The target is the thioesterase domain-containing protein of Agaricus bisporus.

Target sequence: MSSSQRKVWLDPASLADEGDISEIGGNLPDHIKQQSLNVYLNMGVSTPSRFGYKLGRSVKWIEYSIHKNPERNGRAEAITLGEIVVTEDMLNGADTFHGACLAYLIDICGNGPVVIFGLDRGLITTGISQSLNVTFHSPAHLGDCLRIKSTCFGVGKRIRTAKCEIYEKESGRMICSGLLTTMEPDASRL

Starting binder sequence: SAILELAEYLVELNKEAQDEPLDLFRWYIKRAAYAFLAPDNDPDIEIDVDVKRHGNGGATSIINVAYYGSKDVKYPDYEIDLSGDKPIVRKLPR

All structures and binding outcomes below are computational predictions, and none has been measured.

## Variant 1: V73I

The binder's V73, in strand 3, has no steady contact with the target. True or false: the V73I variant is predicted to outperform the starting sequence in binding.

Result: False, the two are predicted to tie. I73 makes no steady contact either, so the extra methyl group probably has little to act on. Elsewhere, binder W27 loses touch with target P29. The parent sequence stays unchanged.

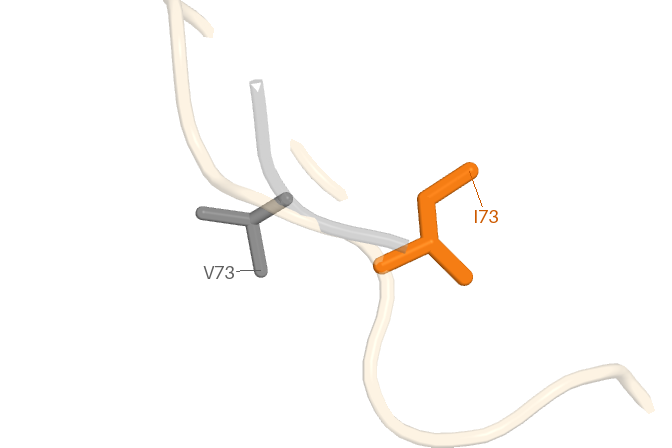
Close-up of V73I, with the old side chain gray and the new one orange; target residues, blue in these views, are too distant to be drawn here. These views use one predicted model apiece and draw its polar contacts as dashes; a bond that most other predictions lack is treated as absent in the text.

## Variant 2: W27E, R31N, P43N, Y68F

In binder helix 2, W27 lies against target P29, H31, I32 and D120, and R31 against G122. The binder's loop residue P43 forms a backbone hydrogen bond to target R75, while Y68 in strand 2 touches target N73 and R75 and hydrogen-bonds to the N73 backbone. What do these four mutations do to predicted affinity?

Result: They lower it, and are dropped. No reliable bound arrangement emerges, so new contacts cannot be read. Replacing a broad ring with an acid near target D120 may hurt, as may removing the tyrosine hydroxyl, but no single mutation can be blamed.

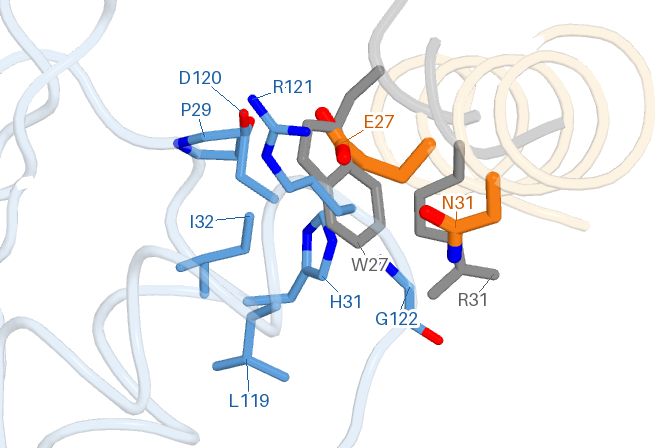
Close-up of W27E and R31N with target P29, H31, I32 and L119 to G122.

## Variant 3: L24N, N41F, S61V, V73I

Binder L24, in helix 2, rests on target H31, and the loop residue N41 on target L123. Binder S61 and V73, in strands 2 and 3, have no steady target contact. Is this set predicted to be affinity-enhancing, affinity-reducing or affinity-neutral?

Result: Affinity-enhancing in the prediction, and all four mutations enter the parent sequence. N24 still touches H31 and adds a hydrogen bond to it. F41 spreads across target L123, V155, G156 and K157, and neighbouring binder D40 now meets L123. V61 and I73 remain out of steady contact. Burying an aromatic ring against these loops is a plausible source of the gain, though the variant does not isolate it.

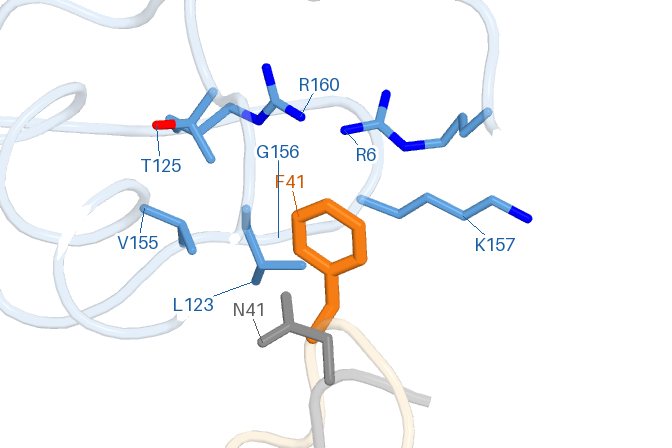
Close-up of N41F with target R6, L123, T125, V155 to K157 and R160.

## Variant 4: P76R

Binder P76 sits in strand 3 without a steady target contact. True or false: P76R is expected to cost the binder some of its binding.

Result: False; predicted binding improves, and P76R is carried forward. R76 has no steady contact itself, but binder I73 now reaches target N73. The effect may be indirect: proline restricts the backbone and lacks an amide hydrogen, so replacing it could let the strand settle differently.

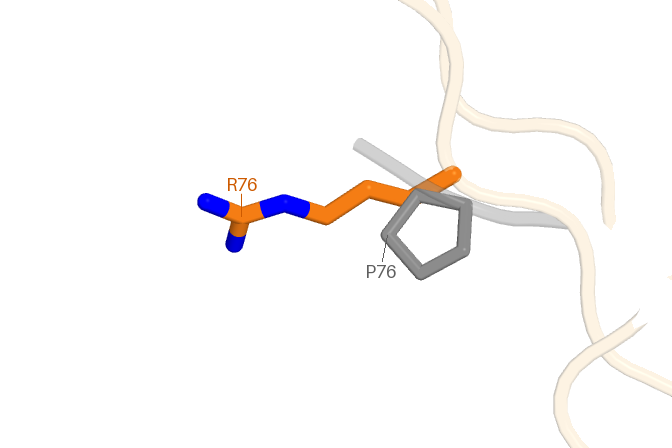
Close-up of P76R, with no target residue near enough to be drawn.

## Variant 5: P43N

The binder's loop residue P43 hydrogen-bonds through its backbone to target R75. Would P43N alone strengthen the modelled grip on the target?

Result: Yes, it strengthens predicted binding and joins the parent sequence. N43 keeps the bond to R75, touches target G154 and hydrogen-bonds to the backbone of target V155. Unlike proline, asparagine offers an amide that can pair with exposed backbone, which likely explains the gain. The same mutation was part of variant 2, so a losing combination can conceal a useful change.

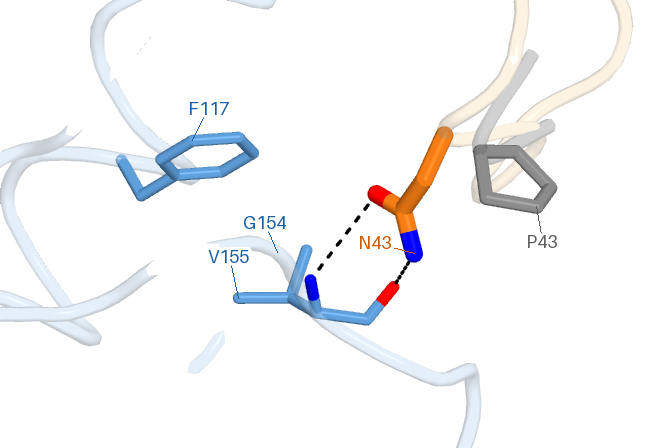
Close-up of P43N with target F117, G154 and V155.

## Variant 6: W27F

In the current parent sequence, W27 of helix 2 lies against target P29 and H31. True or false: the W27F variant is predicted to bind better than its parent.

Result: False, they come out about level in the prediction, and W27 stays. F27 keeps P29 and exchanges H31 for target I32 and D120. A smaller aromatic ring seems able to cover this patch about as well.

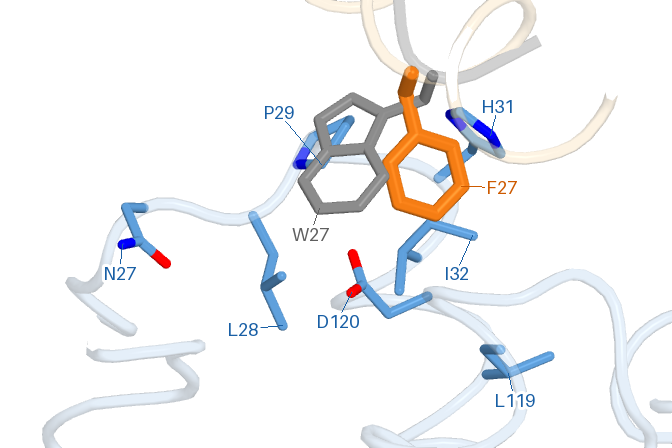
Close-up of W27F with target N27 to P29, H31, I32, L119 and D120.

## Variant 7: F41L

The binder's loop residue F41 now nestles against target R6, L123, V155, G156 and K157. What does F41L do to computed affinity?

Result: It lowers it sharply, so F41 stays. L41 holds on to V155, G156 and K157 but reaches neither R6 nor L123, and binder D40 also loses L123. Being hydrophobic is apparently not enough here: the larger, flat ring seems necessary to span the site.

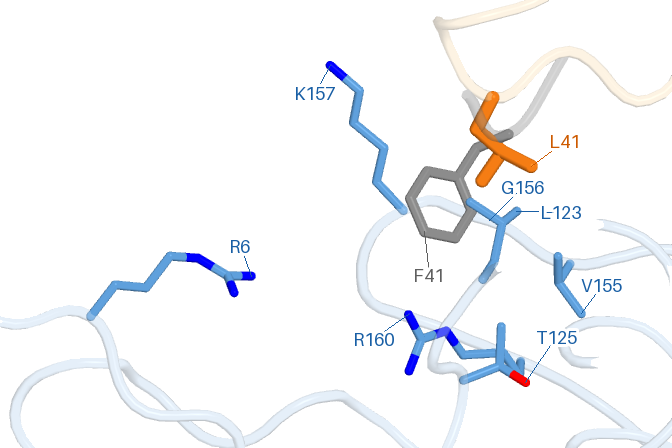
Close-up of F41L with target R6, L123, T125, V155 to K157 and R160.

## Variant 8: D48F

Binder D48, in strand 1, forms a salt bridge with target K68. Should D48F be categorised as enhancing, reducing or neutral for predicted affinity?

Result: Affinity-reducing as modelled, and it is discarded. F48 leans on K68 but cannot pair with its charge. Binder E46 also loses its own salt bridge to K68, its contact with target R75 and its hydrogen bond to the A76 backbone. The ring probably both removes a favorable charge and unsettles the neighbouring acid.

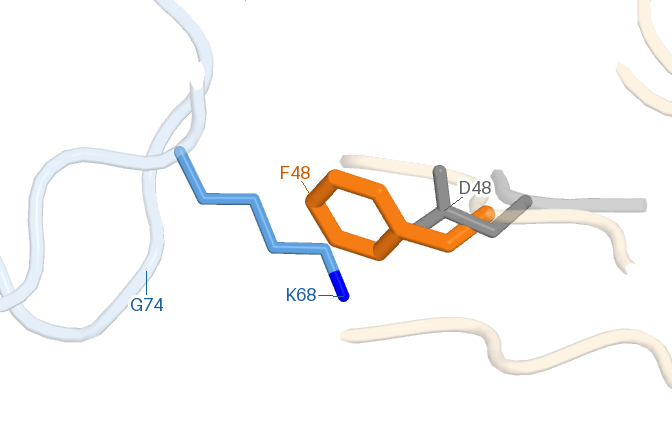
Close-up of D48F with target K68 and G74.

## Variant 9: F41D

Binder F41 touches target L123, V155 and G156, along with the basic residues R6 and K157. True or false: F41D is predicted to give up some binding.

Result: True, much of the predicted binding is lost, and the parent sequence stands. D41 touches only L123, while binder D40 loses L123 and N43 loses target G154. No salt bridge forms despite the nearby positive charges. A short acid likely leaves the surface uncovered and is costly to remove from water.

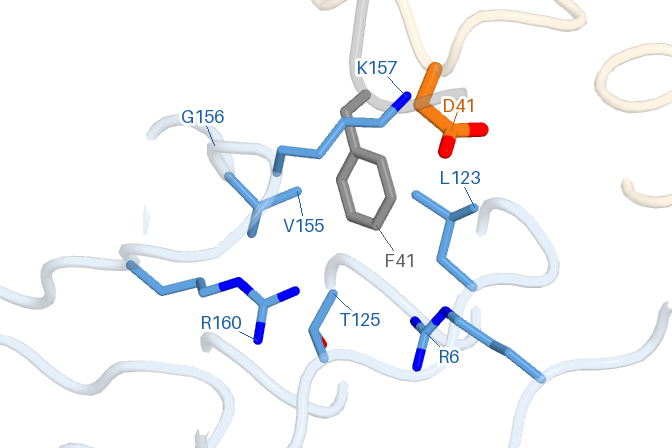
Close-up of F41D with target R6, L123, T125, V155 to K157 and R160.

## Variant 10: N24G, K30R, A35L, F41S

In binder helix 2, N24 hydrogen-bonds to target H31, K30 touches and forms a salt bridge with target D120, and A35 has no steady contact. Binder F41 covers target R6, L123 and V155 to K157. Would these mutations together tighten the predicted grip?

Result: No, they weaken it greatly in the model, and none is kept. G24 has no steady contact, and S41 only grazes L123 and V155 to K157. R30 keeps the salt bridge but sits near the positive target R121. L35 gains target M1 and G122, binder Y28 gains H31, and binder E46 loses its bridge to K68. Losing the ring at 41 fits variants 7 and 9, although the other mutations may contribute.

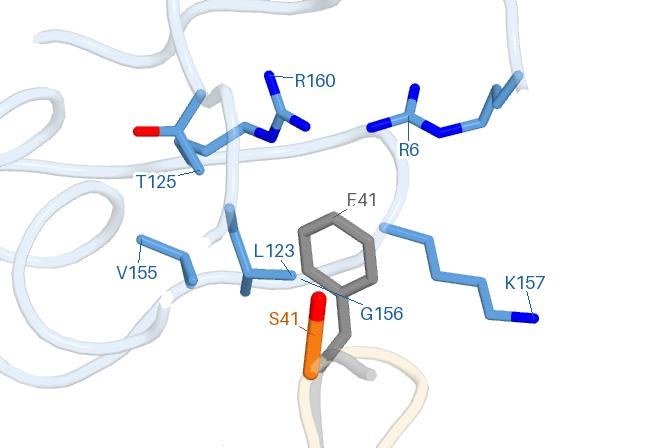
Close-up of F41S with target R6, L123, T125, V155 to K157 and R160.

## Variant 11: K30R

Binder K30, in helix 2, lies against target D120 and pairs with its charge. True or false: K30R on its own is expected to outperform the parent sequence.

Result: False, it is expected to underperform, and K30 stays. R30 preserves both interactions with D120 but brings its charge close to target R121, and binder N24 loses its hydrogen bond to H31. Repulsion between the arginines is a likely reason that this conservative swap fares worse.

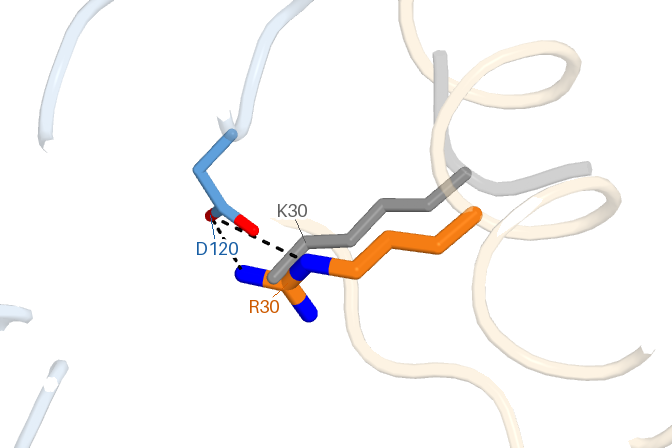
Close-up of K30R with target D120.

## Variant 12: R31F

The binder's R31, also in helix 2, rests on target G122. How does R31F affect predicted affinity?

Result: Predicted affinity falls steeply, and R31 is retained. F31 touches target R121 as well as G122, so the contacts do not explain the drop. Arginine's charge or flexibility may matter in a way they do not capture.

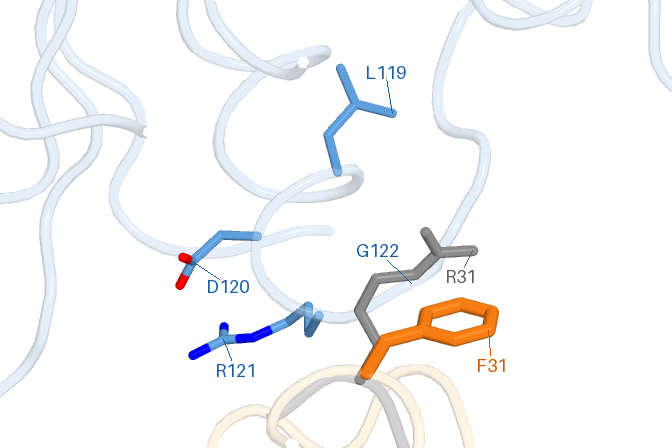
Close-up of R31F with target L119, D120, R121 and G122.

## Variant 13: D48Y

Binder D48 in strand 1 is the salt-bridge partner of target K68, along with binder E46. Categorise the predicted effect of D48Y: affinity-enhancing, affinity-reducing or affinity-neutral.

Result: Affinity-reducing by prediction, so D48 stays. Y48 lies against K68 and hydrogen-bonds to the backbone of target G74, but both salt bridges to K68 disappear. As with phenylalanine, the new contacts seem a poor exchange for charge pairing.

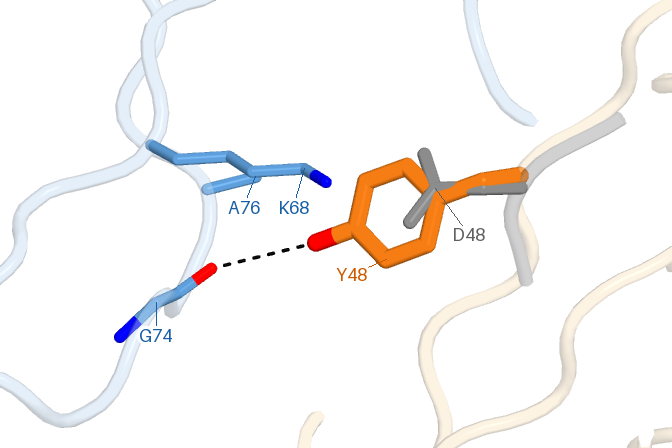
Close-up of D48Y with target K68, G74 and A76.

## Variant 14: N24S

Binder N24, in helix 2, hydrogen-bonds to target H31. True or false: N24S would cost the binder some of its computed binding.

Result: False; predicted binding is retained, and without a gain the parent keeps N24. S24 only brushes target P29 and H31, while binder Y28 comes into contact with H31. Either the hydrogen bond is worth little or Y28 makes up for it.

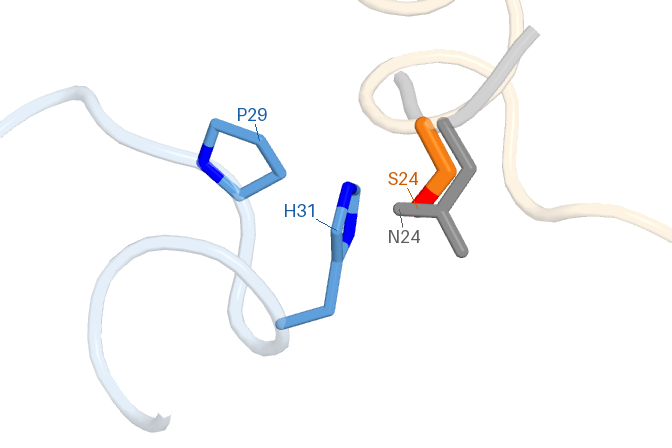
Close-up of N24S with target P29 and H31.

## Variant 15: A35I

Binder A35 lies in helix 2 with no steady target contact. Is A35I predicted to strengthen the binder's hold?

Result: No, the modelled hold weakens, and A35 stays. I35 gains no steady contact, and binder I73 loses target N73. The cause is unclear, though a bulky, β-branched residue may suit this helix less well than alanine.

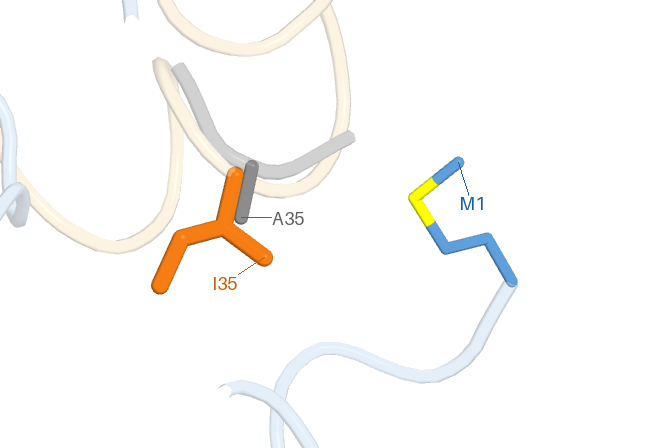
Close-up of A35I with target M1.

## Variant 16: E5I

Binder E5, in helix 1, makes no steady contact with the target. True or false: the E5I variant is predicted to outperform the parent sequence.

Result: False, the prediction is a tie, and E5 remains. I5 also lacks a steady contact, which probably explains why trading a charge for a hydrophobic group matters so little.

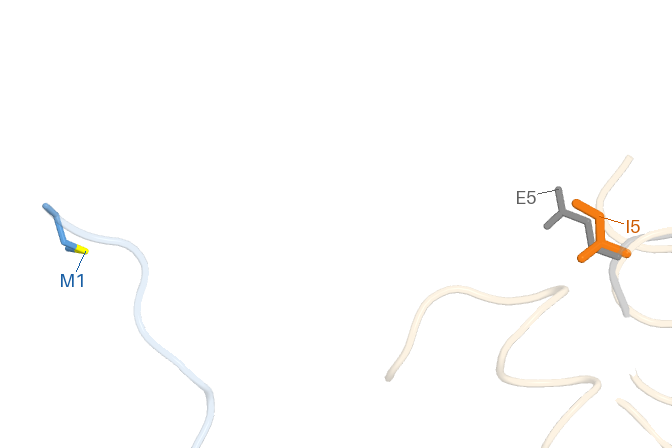
Close-up of E5I with target M1.

## Variant 17: Y34L, A35M, N43D, E46F

In binder helix 2, Y34 rests on target R121 and A35 has no steady contact. Binder N43 links to target R75, G154 and V155. E46, in binder strand 1, forms salt bridges with target K68 and R121, touches R75 and A76, and hydrogen-bonds to the A76 backbone. What do these mutations do to expected affinity?

Result: They lower it greatly in the prediction, and all are rejected. The model finds no dependable way to dock this variant. E46F removes an acid from a basic patch, N43D removes a side-chain hydrogen-bond donor and Y34L removes a ring, but their effects cannot be separated.

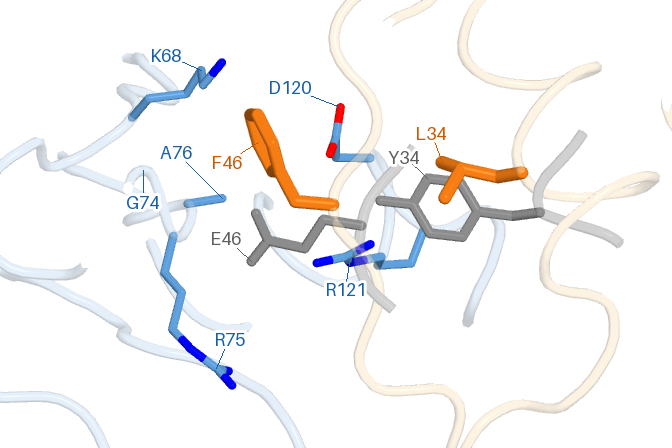
Close-up of E46F and Y34L with target K68, G74 to A76, D120 and R121.

## What this target wants

The best design is variant 5, which carries L24N, N41F, P43N, S61V, V73I and P76R. It is predicted to bind far better than the starting sequence, with a confidently modelled interface.

Final binder sequence: SAILELAEYLVELNKEAQDEPLDNFRWYIKRAAYAFLAPDFDNDIEIDVDVKRHGNGGATVIINVAYYGSKDIKYRDYEIDLSGDKPIVRKLPR

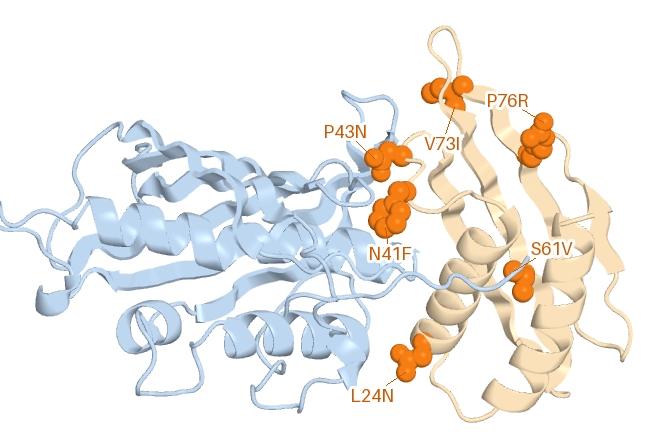
The final complex, with the target pale blue, the binder pale orange and the side chains that differ from the start as orange spheres.

The predictions favor phenylalanine at binder position 41, spanning target R6, L123 and V155 to K157, and asparagine at 43, bonding to the V155 backbone. They also favor acids facing the target's basic residues: D48 beside K68 and, on less direct evidence, E46 between K68 and R121 and D44 beside R75.

Along binder helix 2, they favor lysine at 30 for target D120, arginine at 31 over G122 and alanine at 35. Position 27 accepts tryptophan or phenylalanine, and 24 accepts asparagine or serine. Binder Y34 and Y68 rest on target R121 and on N73 and R75 respectively, but neither was changed alone. Outside the contact surface, arginine is preferred to proline at 76.

The models argue against smaller or acidic residues at 41, aromatic rings at 31 or 48, arginine at 30 and isoleucine at 35. An added contact is no promise of better predicted binding, especially when it displaces a salt bridge.